The target is a bacterial RNase H type-1 domain-containing protein, and the binder is a nanobody.

Target sequence: MAGDPGREWLLMVDGAARGNPGEAGCGAVICNETGAVAEEVCHYLGRATNNVAEYEALLVGLEGVLRLGGRRLRIQSDSELLVRQLTGQYRVRDEKLKKLYGKAVSLLRRLDAYRIIHVPREQNRMADRLANRAIDSALKKRAPQRES

Starting nanobody: QVQLVESGGGLVQAGGSLRLSCAASGRTSGINTMGWFRQAQGKEREFVATIIRVYGSTYYTNSVKGRFTISRDDATNTVYLQMNSLKPEDTAIYYCAAAAPGVVNVKGLEEYYAYWGQGTQVTVSS

The two are predicted to dock like this:
């Protein structure tokens, strides 16, 4: 296929928050250049906004890609804000998001190549499930049973 | 569709300077990475310099580092290559290139550049 680099990894990221802010989690799915899932990552974030959760998902995903040796990367997100901020179409004004954005740029600069595309939520379901699983798992652990 | 038009090539003596320009037109929204490549007679096309709009970052091949400067004017969608201290080995056809929308950082990886100009000749006499 014309224009296909052929050695590109895939990172799917999604943040979830139950409220804005609310109980939040992030998920990332890392696929190597053959298309196989190399790693799935999810983290509970405590209380956070939707946009913070989206950036945290990107950060954990990027750390995983770099650790696994990925150098060329396609990033998928269903967050228009995240995609437009990382492509320079939107200015990052929020001070907390500026810090996360700076960390993301630092990691992205270590890659040989990357591109970021927005996808509909329906095409990002694996990352969404990981983010929600992190929240659900954390909430089950928060309230120990009284019968102990 | 993106069209790239180079200008500024020509004949110059060794030690001299030239400034190349590349005007981008068409659907330029979302173009983040533009760069310059060159092809000397009998050689493969090689990376020269790239600029990434969102970071303002620039990357250069080693042989031109310190002598060439890539810059961008976002208002006119024009990229420049200031070439100083030119050497005969800089003689080549210089091509402007742009990566597809959504591609943010490709440095010198030619396969990520989707749009190319026709090229402009730079000849450095000794």
């Amino acid at each position: 296929m014309a224009g296909d680099p052929g050695r590109e990894w895939l990172l799917m990221v999604d943040g979830a928050a139950r409220g804005n802010p609310g109980e939040a989690g992030c998920g990332a799915v890392i696929c190597n250049e053959t298309g196989a899932v190399a790693e799935e990552v999810c983290h509970y974030l405590g209380r956070a906004t939707n946009n913070v959760a989206e950036y945290e998902a990107l950060l954990v995903g990027l750390e995983g890609v770099l650790r696994l040796g990925g150098r060329r990367l396609r990033i998928q997100s269903d967050s228009e804000l995240l995609v437009r901020q990382l492509t320079g179409q939107y200015r990052v004004r929020d001070e907390k998001l500026k810090k996360l954005y700076g960390k993301a740029v630092s990691l992205l600069r270590r890659l040989d190549a990357y591109r970021i595309i927005h996808v509909p939520r329906e095409q990002n379901r694996m990352a969404d499930r990981l983010a929600n699983r992190a929240i659900d798992s954390a909430l089950k652990k928060r309230a120990p049973q009284r019968e102990s | 569709q993106v069209q790239l038009v180079e200008s500024g090539g020509g004949l110059v003596q060794a030690g001299g300077s030239l400034r190349l320009s590349c005007a981008a037109s068409g659907r330029t929204s979302g173009i983040n990475t533009m760069g310059w490549f060159r092809q000397a007679q009998g050689k493969e096309r090689e990376f020269v310099a790239t600029i990434i709009r969102v970071y303002g970052s620039t990357y250069y091949t080693n042989s031109v580092k310190g002598r060439f400067t890539i810059s961008r004017d976002d208002a006119t969608n024009t990229v420049y290559l200031q070439m100083n201290s030119l050497k005969p080995e800089d003689t080549a056809i210089y091509y402007c290139a742009a990566a597809a929308p959504g591609v943010v950082n490709v440095k010198g990886l030619e396969e990520y550049y989707a749009y190319w100009g026709q090229g402009t000749q730079v000849t450095v006499s000794s």

The site includes a target strand running from A113 to I117, a neighbouring helix bearing V105, L108 and R109, and patches around T87, R72 and P5. The nanobody's CDR3 loop pairs with the strand through backbone hydrogen bonds, while CDR1 and CDR2 reach T87 and the helix.

All structures and effects on binding here are a prediction model's plausible estimates, not measurements. Residues are numbered sequentially along each chain, with no antibody numbering scheme. Every edit is to the binder, and each variant is compared with the parent sequence, the best design up to that point.

## Variant 1: G102->D

Binder G102, in CDR3, makes only a backbone hydrogen bond with target I116. What does adding an acidic side chain do?

Result: A predicted gain, and the edit enters the parent sequence. D102 keeps the backbone bond, lies against target R115 and I117, and forms a salt bridge with R115. The added contact and complementary charge probably both help.

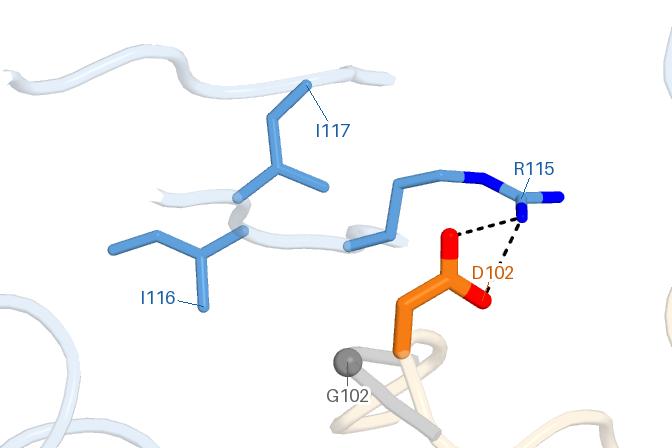
G102->D beside target R115, I116 and I117, with the old residue gray, the new one orange and the target's residues blue. Only one of the repeated predictions is pictured each time, with dashes for its possible hydrogen bonds; the description keeps to bonds found in a majority of the models.

## Variant 2: Y55->E and Y113->D

Binder Y55, in CDR2, rests against target V105, R109 and Y114 and hydrogen-bonds to Y114. Binder Y113, in CDR3, has no consistent target contact. How do two acids fare in place of these rings?

Result: A large predicted loss, with no reliable bound arrangement to inspect. A charge may be poorly suited to the largely nonpolar patch under position 55, but the second edit could also be responsible.

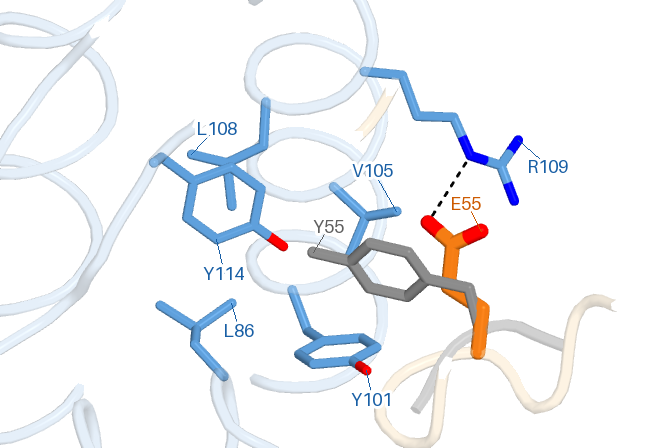
Y55->E with target V105, L108, R109 and Y114.

## Variant 3: V106->K

Binder V106, in CDR3, touches target A113. What happens with a long, positive side chain here?

Result: The variant is predicted to bind more weakly. K106 contacts target D112 and hydrogen-bonds to the backbones of R109 and D112. Binder D102 loses its salt bridge, and binder N105 its backbone bond with target Y114. The new polar contacts may not repay the cost of taking lysine's charge partly out of water.

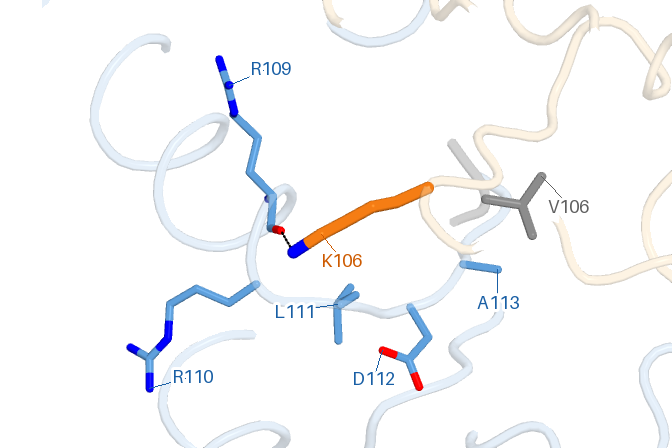
V106->K with target R109, D112 and A113.

## Variant 4: L109->F and E111->D

In CDR3, binder L109 leans on target R72 and D112, while binder E111 touches target P5 and forms a salt bridge with R72. Do a ring and a shorter acid change anything?

Result: Predicted binding stays about level. F109 keeps leucine's partners, and D111 still touches P5 but loses the salt bridge. That bridge seems dispensable, unless the two edits offset each other.

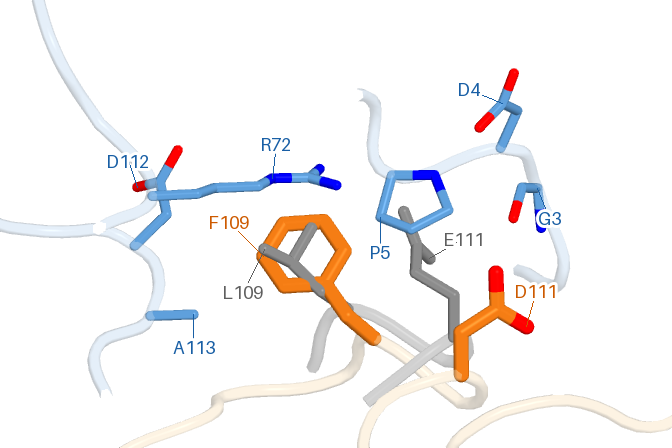
L109->F and E111->D with target P5, R72 and D112.

## Variant 5: Y55->W and S57->Q

Binder Y55 covers target V105, R109 and Y114, and its CDR2 neighbour S57 only grazes R109. What comes of enlarging both?

Result: There is no appreciable predicted change. W55 additionally reaches target L108 but lacks the hydrogen bond to Y114, and Q57 hydrogen-bonds to R109. The patch apparently has room for a larger ring.

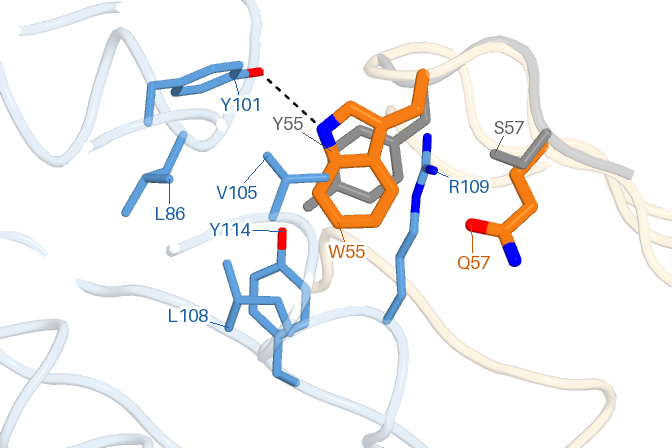
Y55->W and S57->Q with target V105, L108, R109 and Y114.

## Variant 6: Y55->M

Binder Y55 offers a ring to target V105, R109 and Y114, and a hydrogen bond to Y114. How does a flexible, nonpolar chain compare?

Result: The variant is predicted to bind about as tightly as the parent sequence. M55 touches the same residues without the hydrogen bond, which suggests that nonpolar coverage matters more here than the ring or its hydroxyl.

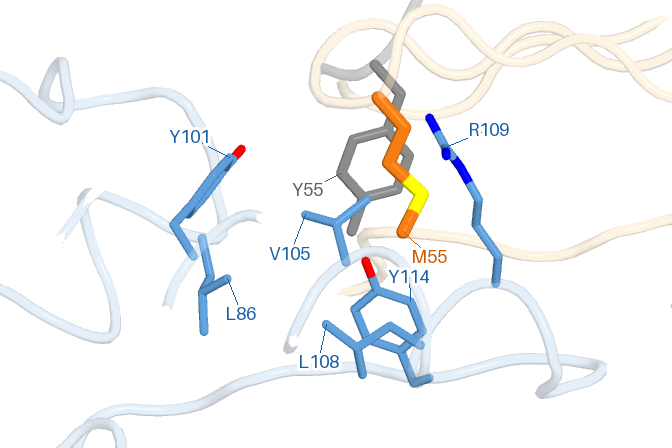
Y55->M with target V105, R109 and Y114.

## Variant 7: V106->F

Binder V106 has only target A113 as a partner. What does a bulky aromatic side chain do here?

Result: A large predicted gain, and the edit is carried forward. F106 nestles against target L108, R109, D112 and Y114 and makes a backbone hydrogen bond with D112. The ring probably buries nonpolar surface between helix and strand that valine cannot reach.

Binder D102's salt bridge and binder N105's backbone bond disappear, just as with lysine. Those losses alone therefore do not explain variant 3.

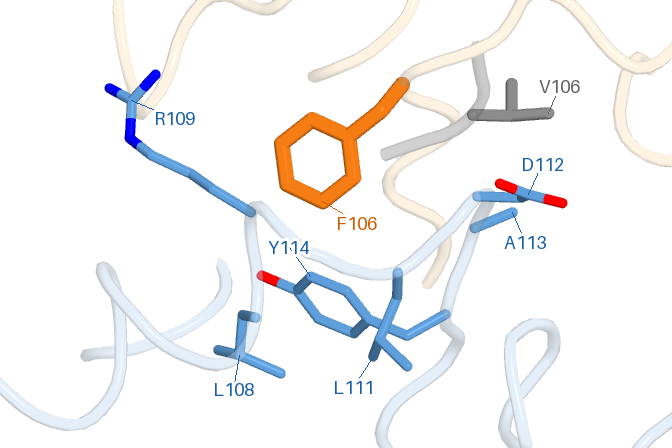
V106->F with target L108, R109, D112 and Y114.

## Variant 8: Y112->G

Binder Y112, in CDR3, now lies against target P5, A113 and R115 and hydrogen-bonds to E8. What follows from removing its side chain?

Result: The variant is predicted to bind much more weakly. G112 makes no lasting contact with the target. The tyrosine likely anchors this end of the loop, and glycine's flexibility may add to the cost.

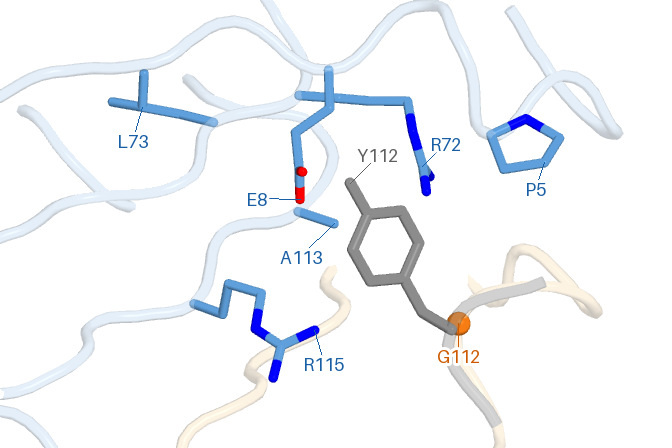
Y112->G with target P5, E8, A113 and R115.

## Variant 9: V54->I and Y113->F

Binder V54, in CDR2, touches target T87 and G88, while binder Y113 makes no regular target contact. What is the effect of adding a carbon to one and removing the other's hydroxyl?

Result: The variant is predicted to bind more tightly, and both edits join the parent sequence. I54 touches only T87, F113 stays off the target, and binder Y55 no longer lies against target Y114. These contacts do not explain the gain, and neither edit can be credited alone.

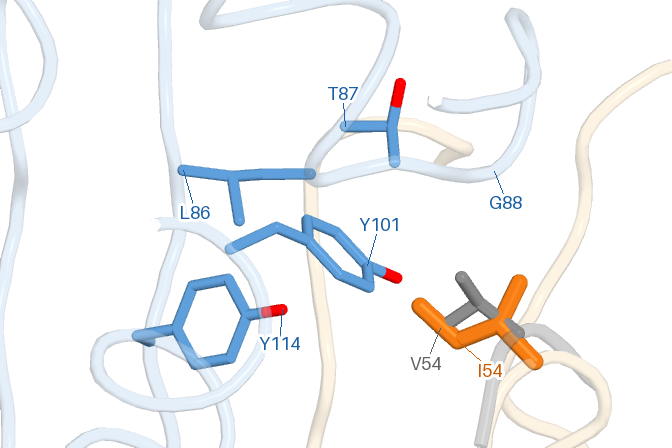
V54->I with target T87 and G88.

## Variant 10: D102->R

Binder D102 now touches target I117 and retains its backbone bond with I116. What does reversing its charge do?

Result: Predicted binding is essentially unchanged. R102 keeps the backbone bond, contacts target V83 and T87 and hydrogen-bonds to Q89, but sits near the positive R84. New contacts may balance that repulsion, and this parent sequence has no salt bridge here to lose.

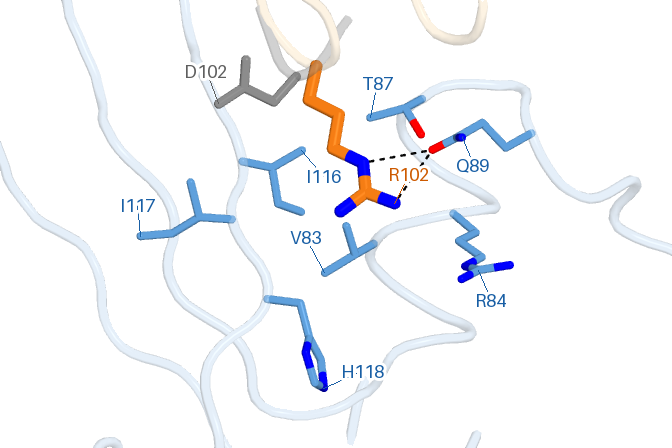
D102->R with target V83, R84, T87, Q89 and I116.

## Variant 11: E111->M

Binder E111 now touches only target P5. How does an uncharged replacement fare?

Result: Neither a gain nor a loss is predicted. M111 contacts target R7 instead. Together with variant 4, this suggests a tolerant position at the rim of the interface.

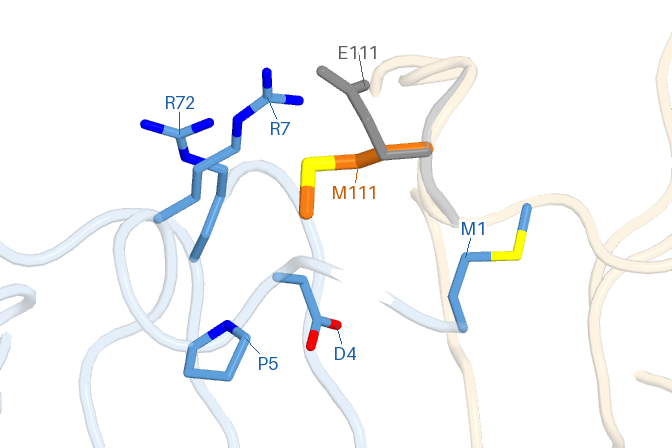
E111->M with target P5 and R7.

## Variant 12: N105->S and K107->V

In CDR3, binder N105 touches target A113, and binder K107 lies against target D112 and shares a backbone hydrogen bond with it. What do two shorter side chains do?

Result: A predicted loss. S105 only brushes D112 and A113, while V107 touches D112 without the backbone bond. Looser pairing with the target is a plausible cause, though either edit could be behind it.

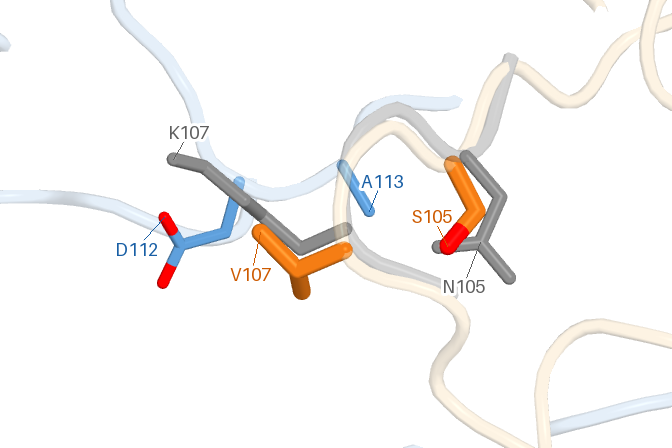
N105->S and K107->V with target D112 and A113.

## Variant 13: Y112->V

Binder Y112 spans target P5, A113 and R115, with a hydrogen bond to E8. How does a small, branched hydrophobic residue compare?

Result: Weaker binding is predicted. V112 keeps only the contact with A113. As with glycine, the likely problem is that it cannot match tyrosine's reach or hydrogen bond.

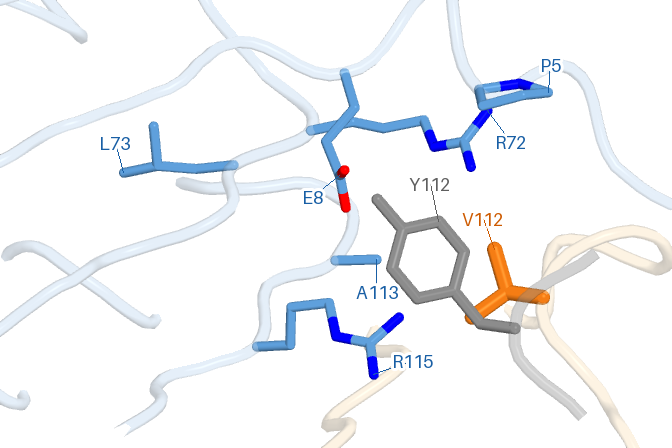
Y112->V with target P5, E8, A113 and R115.

## Variant 14: N32->K and V104->L

Binder N32, in CDR1, hydrogen-bonds to the backbone of target T87. Binder V104, in CDR3, rests against target Y114 and pairs with its backbone. What happens when both grow longer?

Result: The predicted loss is large. K32 and L104 both keep those interactions, although binder Y55 loses contact with target R109, and binder D102 with target I117. Variant 10 sheds the same contacts with no predicted penalty, so the cause remains unclear.

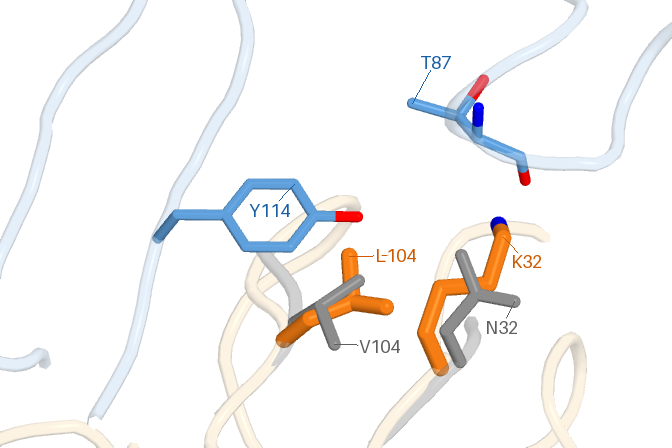
N32->K and V104->L with target T87 and Y114.

## Variant 15: D102->T

Binder D102 pairs with the backbone of target I116 and touches I117. What does a small, neutral side chain do here?

Result: Predicted binding holds about steady. T102 keeps only the backbone bond. Since aspartate, arginine and threonine perform alike, charge seems to matter little here in this parent sequence.

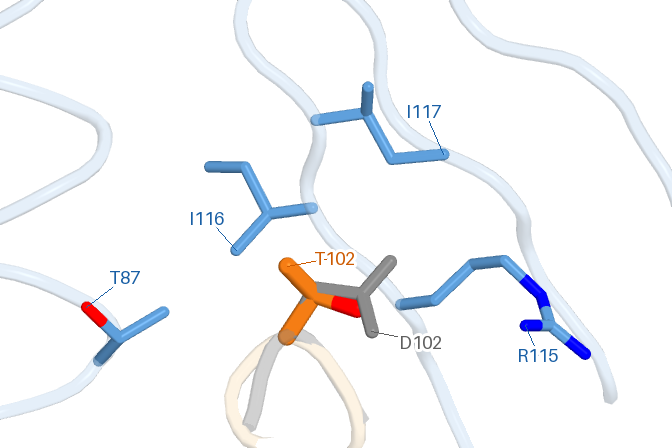
D102->T with target I116 and I117.

## Variant 16: N32->E and F106->W

Binder N32 hydrogen-bonds to the backbone of target T87, and binder F106 sits among target L108, R109, D112 and Y114. How do an acid and a larger ring fare?

Result: Much weaker binding is predicted. E32 loses the hydrogen bond and scarcely reaches T87. W106 keeps phenylalanine's partners and adds a hydrogen bond to the L108 backbone, but binder D102 loses its backbone bond with target I116. Glutamate cannot donate a side-chain hydrogen bond as asparagine does, and tryptophan may displace the loop; their effects cannot be separated.

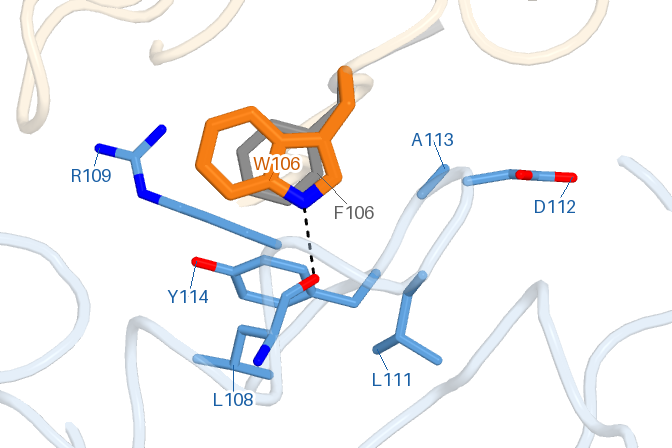
F106->W with target L108, R109, D112 and Y114.

## The overall best design

Variant 9 is the best design, carrying V54->I, G102->D, V106->F and Y113->F. It is predicted to bind much more tightly than the starting nanobody, with a confidently modelled interface.

Final sequence: QVQLVESGGGLVQAGGSLRLSCAASGRTSGINTMGWFRQAQGKEREFVATIIRIYGSTYYTNSVKGRFTISRDDATNTVYLQMNSLKPEDTAIYYCAAAAPDVVNFKGLEEYFAYWGQGTQVTVSS

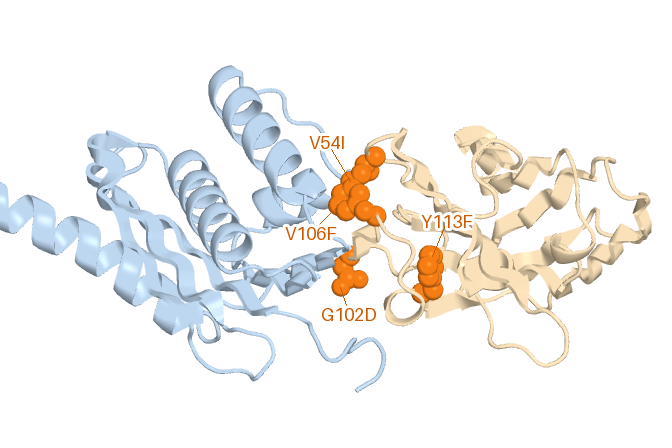
The final complex, with the target pale blue, the binder pale orange and the side chains that differ from the start as orange spheres.

## What this target wants

The predictions favor a CDR3 that pairs with the backbone of target D112, Y114 and I116 through binder positions 107, 104 and 102. Two aromatic side chains support that pairing: binder F106 against target L108, R109 and Y114, and binder Y112 across target P5, A113 and R115, with a hydrogen bond to E8.

Binder position 55 appears to need a sizeable, largely nonpolar side chain over target V105 and R109, with tyrosine, methionine and probably tryptophan all serving. Position 111 is permissive, as is 102 once F106 is present, although aspartate improves on glycine in the starting design. Binder I54 and F113 are favored as a pair.

The predictions disfavor lysine at binder position 106 and small residues at 112. Paired edits also suggest caution about an acid at 55 or 113, tryptophan at 106, and replacing binder N32, V104, N105 or K107, though none of these changes is tested alone.